The nanobody in this run covered a largely helical surface of the Tetratricopeptide TPR_2 repeat protein from Chthoniobacter flavus. That surface ran from a polar, charged edge, across a hydrophobic patch, to a pair of aspartates. Structures were computed rather than measured, and every effect on binding is a judgement from a model's assessment of the predicted interface.

Target sequence: MRLAPEASLGWLILGIVQYDRTRYDNALASLAQAAVLDPRNAMVHQYLGVTIGQKGWYSGAEDEMRKAIELDPSYAQAHFNLAVFYLQRNPPAVELARRHYERALELGAAPDPDVEKSLTPPKQ

Starting nanobody: QVQLQESGGGLVQAGGSLRLSCAASERTLSKLNVGWFRQGPGKEREFAAAIRKIFGSTYYADSVKGRFTISRDNDKNTVYLQMNSLKPDDTAVYYCAAGLPWGPFRADDEDQYNYWGQGTQVTVSS

In silico complex, binder last:
Amino acid sequence: MRLAPEASLGWLILGIVQYDRTRYDNALASLAQAAVLDPRNAMVHQYLGVTIGQKGWYSGAEDEMRKAIELDPSYAQAHFNLAVFYLQRNPPAVELARRHYERALELGAAPDPDVEKSLTPPKQ
Amino acid sequence: QVQLQESGGGLVQAGGSLRLSCAASERTLSKLNVGWFRQGPGKEREFAAAIRKIFGSTYYADSVKGRFTISRDNDKNTVYLQMNSLKPDDTAVYYCAAGLPWGPFRADDEDQYNYWGQGTQVTVSS
């Protein structure tokens, strides 16, 4: 496989625009190509994760968000979104979600009442 | 390129009810956060209600809490704002807005919403 970071940026920008316009199938294809050309770009994996999550494929979304964090451990948005994906599991992975949510807050993410409510154990 | 269309506005007497609807040009509304904002005569646009996609949670401005109910019908790809006990102060153009669901959500922040409808007039007479 030949890496091409400069060409990857073009696909990433296209994917972001397509994502913002809710063209999720197109965004997925563009972001996948960006990942092939530059697999070490944390932003590519973050956008892949939210695009996959938008299609309801939460296990794949988690995988991509974890890759983004491995590449950039201080990526606040990736930590936040991973926490949300863990909360979408059935049953929710509450302690994993808490870890990443707290990390996101440390990195500057705004508090989120729904996430905090979901981290509170339900009443007996 | 989500296009939002509001409907259900009109003239109603104080104490009456209306139900506003918001639909998207594609079947994407069920995948988005959706909010209702309103702009009364001579006022700035203000938040009324929202429904969040990821958690299904609902949010209301204090001025409408207990009187307005936002709901989502995923089968019809439509979001509703049921407005009860209407007052003359509720007279406004009501805008449907939609935003991408990932990331922290601040329901009353217009910057959270990427797509906006053209608005529907609600007029509440004395």
């Amino acid at each position: 496989m030949r890496l091409a970071p400069e060409a990857s940026l073009g696909w990433l920008i296209l994917g972001i625009v397509q994502y913002d316009r809710t063209r999720y199938d197109n965004a997925l294809a563009s972001l996948a190509q960006a990942a092939v050309l530059d697999p070490r770009n944390a932003m590519v994996h973050q956008y892949l994760g939210v695009t996959i999550g938008q299609k309801g494929w939460y296990s794949g979304a988690e995988d991509e968000m974890r890759k983004a964090i491995e590449l950039d451990p201080s990526y606040a948005q990736a930590h936040f979104n991973l926490a949300v994906f863990y909360l979408q599991r059935n049953p929710p992975a509450v302690e994993l979600a808490r870890r990443h949510y707290e990390r996101a807050l440390e990195l500057g993410a705004a508090p989120d009442p729904d996430v905090e409510k979901s981290l509170t154990p339900p009443k007996q | 390129q989500v296009q939002l269309q509001e409907s259900g506005g009109g003239l109603v007497q104080a104490g009456g009810s209306l139900r506003l609807s918001c639909a998207a040009s594609e079947r994407t509304l069920s995948k988005l956060n959706v909010g209702w904002f309103r702009q009364g005569p001579g006022k700035e646009r203000e938040f009324a209600a929202a429904i969040r996609k990821i958690f299904g949670s609902t949010y209301y401005a204090d001025s409408v809490k207990g009187r307005f109910t936002i709901s989502r019908d995923n089968d019809k790809n439509t979001v509703y704002l049921q407005m009860n006990s209407l007052k003359p102060d509720d007279t406004a153009v009501y805008y449907c807005a939609a935003g991408l669901p990932w990331g922290p959500f601040r329901a009353d922040d217009e910057d959270q919403y990427n797509y906006w409808g053209q608005g529907t007039q609600v007029t509440v007479s004395s």

Numbering is sequential along each chain, with no antibody scheme, and all substitutions were in the binder.

## Trial 1: I54 and W102

In I54->N + W102->F, the CDR2 isoleucine had grazed target V84 and Q88. The CDR3 tryptophan had packed against target V50, G53, V84 and F85, hydrogen-bonding to Q54 and the V50 backbone. Computed binding went down. The variant could not be placed reliably, and this pair alone could not show which substitution mattered.

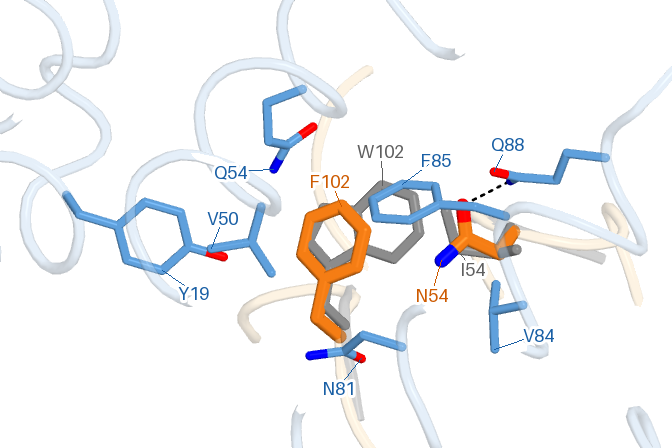
I54->N + W102->F near target V50, V84, F85 and Q88, with old side chains gray, new ones orange and target residues blue. Here and below, any dashes link polar atoms that lie close in one sampled model; the text follows the consensus of the predictions, so the two can differ.

## Trial 2: R52 and F55

R52->A + F55->A shortened two CDR2 residues: R52 had formed salt bridges with target D112 and D114, and F55 had rested on target D114 and V115. The pair was predicted to be severely damaging. No dependable pose emerged, plausibly because charge pairing and aromatic packing disappeared together.

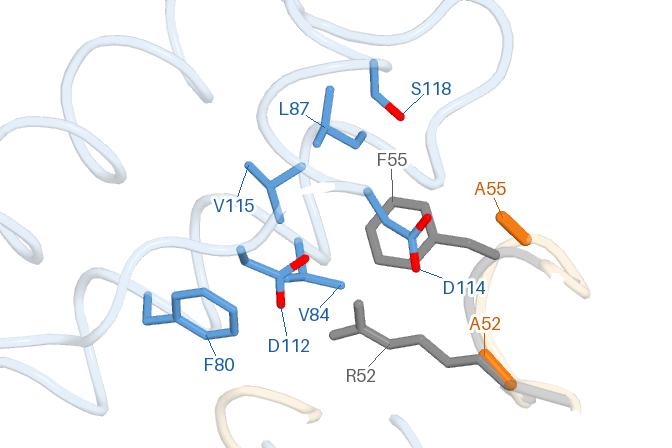
R52->A + F55->A laid onto the earlier pose, near target D112, D114 and V115.

## Trial 3: W102 and F105

W102->L + F105->A altered the tryptophan on the hydrophobic patch and a CDR3 phenylalanine whose backbone hydrogen-bonded to target D112. Computed binding fell sharply, leaving no credible pose. Leucine may have covered the patch poorly, or the F105 ring may have supported the loop's shape.

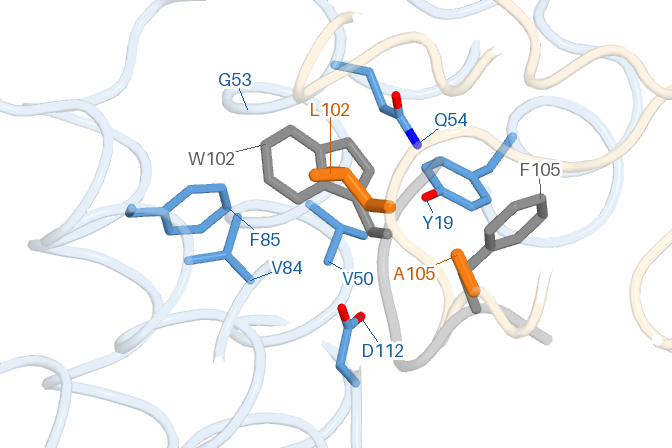
W102->L + F105->A with target V50, G53, F85 and D112.

## Trial 4: W102

W102->F alone replaced the indole that had both packed and hydrogen-bonded around target V50. It was predicted to be tolerated. Phenylalanine lay against target V50, G53, Q54 and F85 without either hydrogen bond, suggesting that aromatic packing sufficed. The loss in trial 1 therefore probably came from I54->N or the combination.

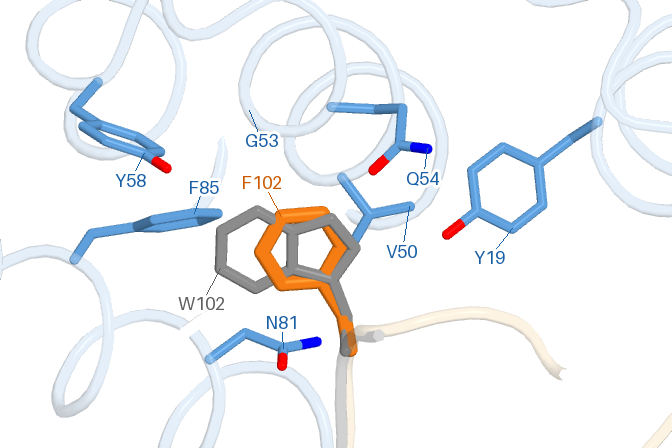
W102->F among target V50, G53, Q54 and F85.

## Trial 5: F55

F55->G removed the CDR2 ring that sat on target D114 and V115. Computed binding dropped steeply, and the model found no convincing pose. This single substitution marked F55 as important, probably for burying nonpolar surface, although glycine could also have loosened the loop.

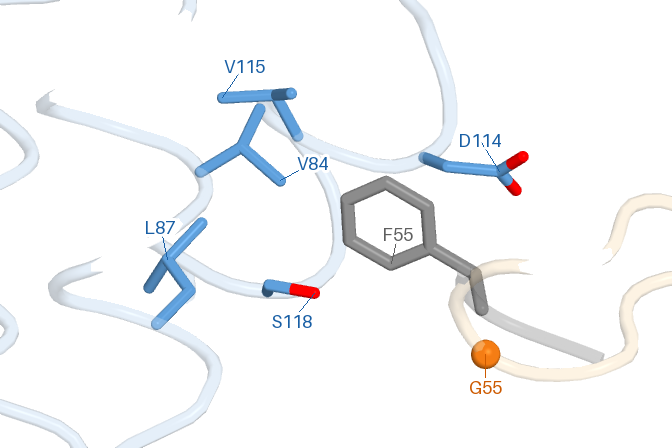
F55->G laid onto the earlier pose, beside target V84, L87, D114 and V115.

## Trial 6: R106

R106->N changed a CDR3 arginine that only brushed target A110. Computed binding was essentially unchanged. The asparagine made no lasting contact, as might be expected at a peripheral position contributing little.

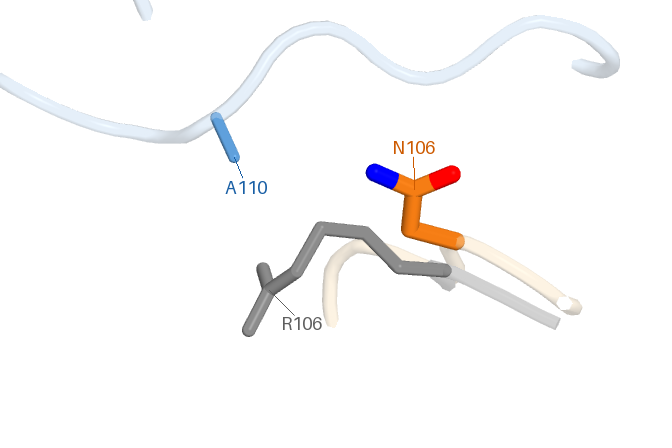
R106->N next to target A110.

## Trial 7: F55 and Y115

F55->Y + Y115->R added a hydroxyl to the ring on target V115 and replaced the CDR3 tyrosine that hydrogen-bonded to the backbone of target D20. Together they were predicted to be highly damaging, with no trustworthy pose. The hydroxyl may have suited its nonpolar surroundings badly, or the arginine may have been repelled by target R21 and R23.

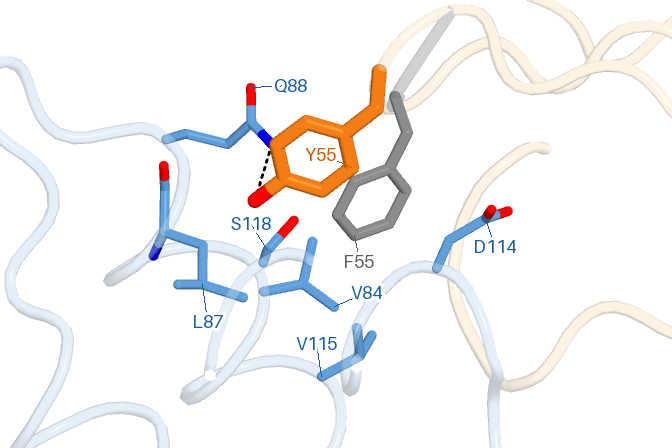
F55->Y near target V84, L87, D114 and V115.

## Trial 8: S57

S57->G took away a CDR2 hydroxyl that hydrogen-bonded to target D114. Computed binding went down. Glycine made no stable contact, and a new hydrogen bond from binder Y115 to the backbone of target R21 did not compensate. The serine seemed useful as a small donor to the carboxylate.

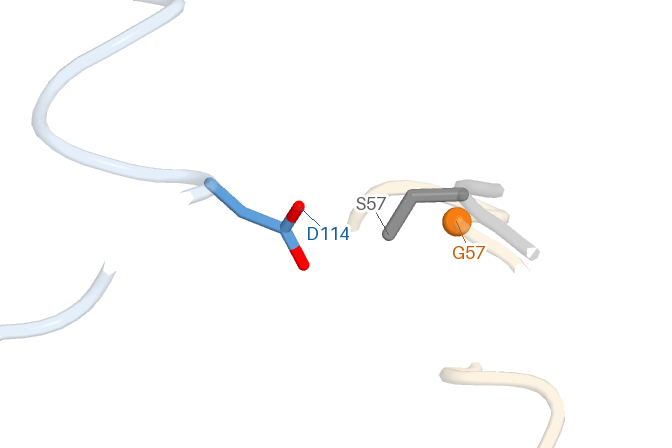
S57->G beside target D114.

## Trial 9: W102

W102->Y tried another aromatic in place of the tryptophan lying over target V50 and F85. The substitution was predicted to be tolerated. Like phenylalanine, tyrosine packed against target V50, G53, Q54 and F85 without hydrogen bonds, so the patch appeared indifferent to which of these rings covered it.

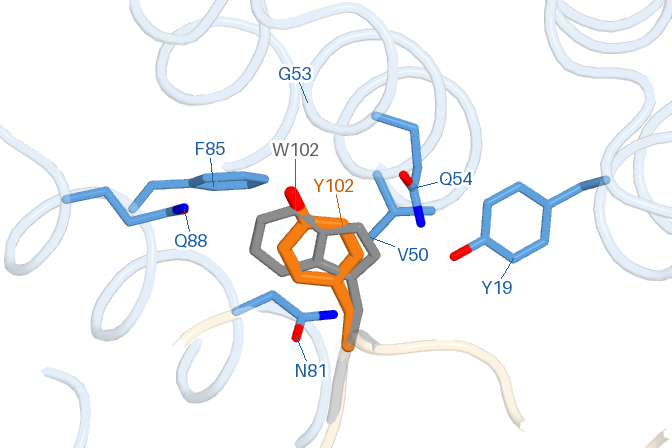
W102->Y among target V50, G53, Q54 and F85.

## Trial 10: L100 and G103

L100->P + G103->D changed two CDR3 residues: the leucine had leaned on target Y19, and the glycine backbone had hydrogen-bonded to target N81. A large fall in computed binding followed, and the pose became uncertain. Proline could have distorted the loop, or aspartate could have crowded a close backbone approach.

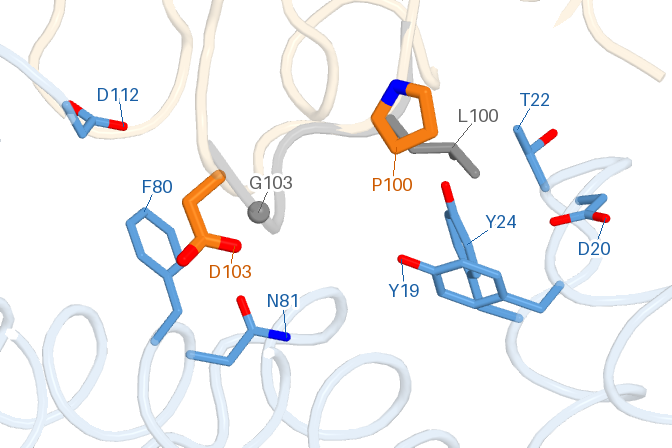
L100->P + G103->D laid onto the earlier pose, near target Y19, F80 and N81.

## Trial 11: K31 and G103

K31->N + G103->P involved two backbone hydrogen bonds, from K31 in CDR1 to target Q54 and from G103 to target N81. This pair was predicted to be very damaging. No reliable pose remained. Both variants lacking G103 had fared badly, hinting that glycine was needed, though neither changed it alone.

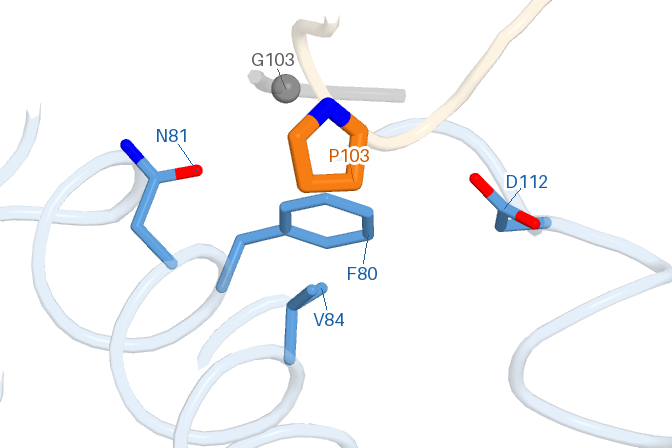
G103->P laid onto the earlier pose, near target F80, N81 and V84.

## Trial 12: P101 and Y115

P101->E + Y115->L replaced a CDR3 proline in glancing contact with target Q54 and the tyrosine bonded to the backbone of target D20. Computed binding held level. Neither new residue engaged the target consistently, while binder P104 gained packing on target A110. The tyrosine's hydrogen bond thus looked dispensable, and the starting nanobody remained the best design so far.

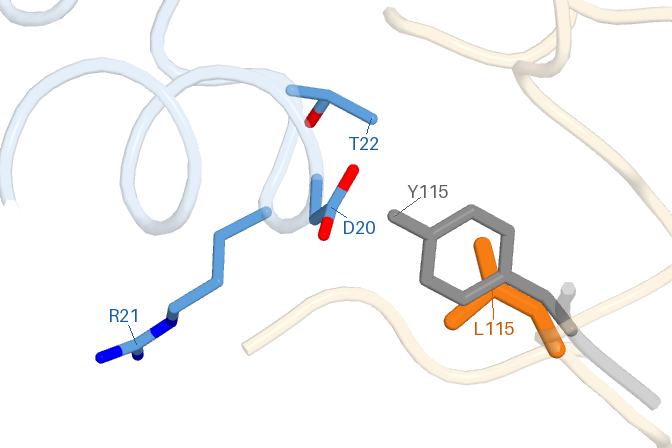
Y115->L near target D20, R21 and T22.

## Trial 13: L100

L100->H exchanged the leucine against target Y19 for a polar ring. Computed binding went up substantially, and this became the best design so far. Histidine packed against target Y19 and D20 and hydrogen-bonded to the D20 backbone, while binder P104 reached target A110. That last contact had brought no net gain in trial 12, so the likelier explanation was a side chain able to both pack and hydrogen-bond at this polar edge.

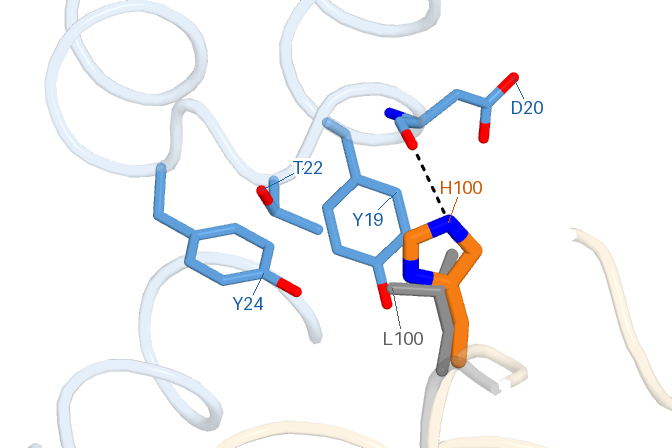
L100->H with target Y19, D20, T22 and Y24.

## Trial 14: H100 and N114

H100->D + N114->D replaced the new histidine on target Y19 and D20, along with a CDR3 asparagine that had no persistent contact. The pair was predicted to be advantageous, and both were carried forward.

Binder D100 packed against target Y19 and hydrogen-bonded to it, while the binder's new D114 stayed out of contact. Binder T28 gained a hydrogen bond to target T22, K31 gained one to the backbone of target Q54, and I54 settled on target Q88. Binder W102 lost its hydrogen bond to target Q54. Added negative charge may have suited target R21 and R23, but the credit could not be divided between the substitutions.

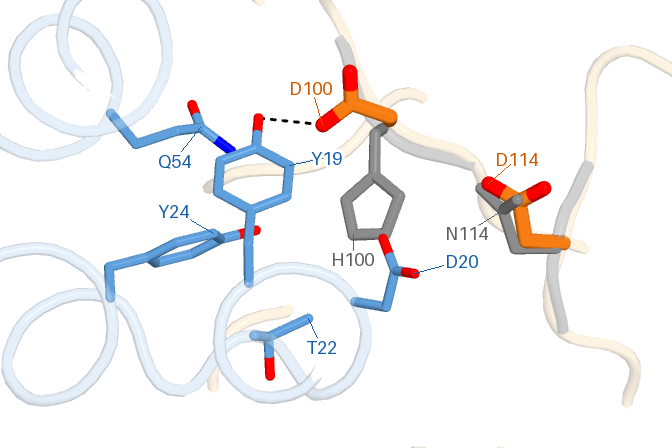
H100->D + N114->D near target Y19, D20, T22 and Y24.

## Trial 15: Y59 and D100

Y59->R + D100->N changed the CDR2 tyrosine hydrogen-bonded to target D114 and the aspartate bonded to target Y19. Against the best design so far, computed binding went down. R59 formed a salt bridge with target D114, and N100 still touched target Y19 but hydrogen-bonded to Y24 instead. The recent gains at binder T28, K31 and I54 vanished and the bond from W102 to target Q54 returned, suggesting that the nanobody had shifted back.

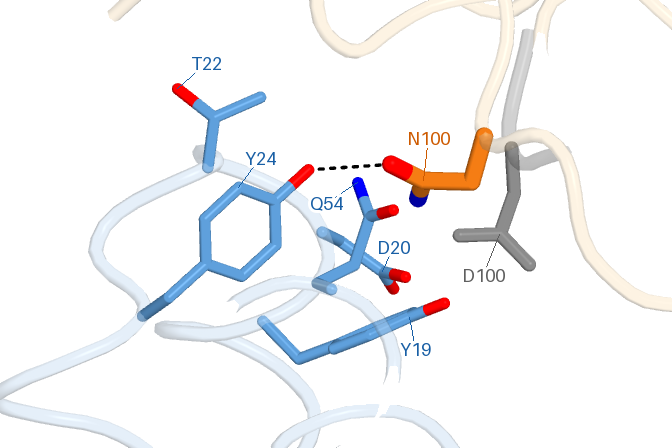
D100->N near target Y19, T22 and Y24.

## Trial 16: Y59

Y59->R alone replaced the hydroxyl bonded to target D114. It was predicted to be tolerated, without improvement, and was not kept. The resulting salt bridge to that aspartate seemed worth about as much as the hydrogen bond. This pointed to D100->N as the probable liability in trial 15, so polarity alone was apparently not enough at position 100.

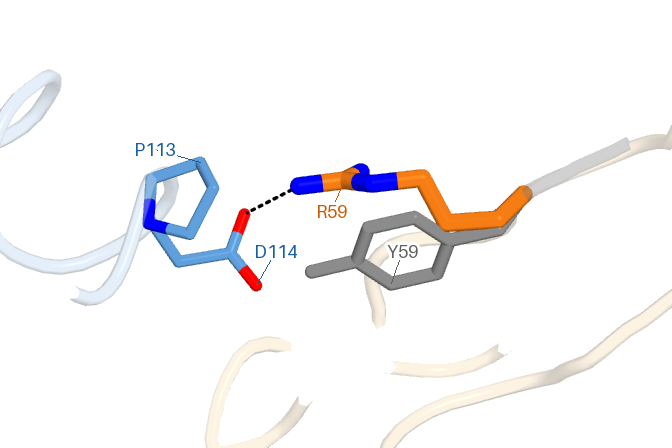
Y59->R beside target P113 and D114.

## Trial 17: R52 and S57

R52->S + S57->I replaced the arginine paired with target D112 and D114 and the serine bonded to target D114. Computed binding went down heavily, and no pose was well supported. The aspartates had presumably lost two polar partners at once, although the share due to R52 was not isolated.

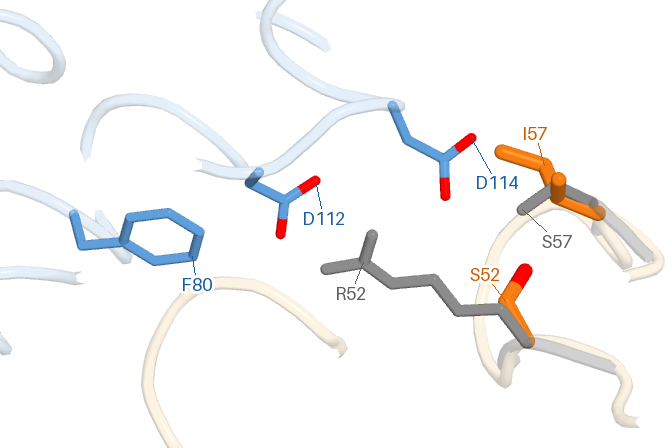
R52->S + S57->I laid onto the earlier pose, near target F80, D112 and D114.

## The design and its target

The best design overall came from trial 14 and differed from the start by L100->D + N114->D. Its computed binding was far higher, and its interface was modelled with confidence.

Final nanobody: QVQLQESGGGLVQAGGSLRLSCAASERTLSKLNVGWFRQGPGKEREFAAAIRKIFGSTYYADSVKGRFTISRDNDKNTVYLQMNSLKPDDTAVYYCAAGDPWGPFRADDEDQYDYWGQGTQVTVSS

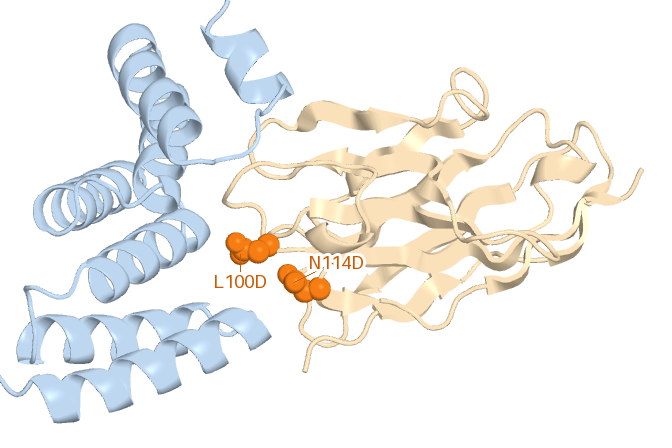
The whole final complex, target pale blue and binder pale orange, with side chains that differ from the start as orange spheres.

The predictions favored an aromatic residue at binder position 102, whether W, F or Y, over target V50, G53 and F85. They also favored phenylalanine at 55, covering target V84, L87 and V115. Target D112 and D114 were best served by cationic or hydrogen-bonding partners: binder R52, S57, and either Y or R at 59.

Beside target Y19, the predictions preferred histidine to leucine at binder position 100, and aspartate did better still when accompanied by N114->D. Binder positions 101, 106 and 115 accepted change in at least one variant.

The clearest things to avoid were glycine at binder 55 or 57 and, less directly, asparagine in place of D100. Paired substitutions also cautioned against replacing R52 or G103, making I54 polar, or stripping the rings from both 102 and 105.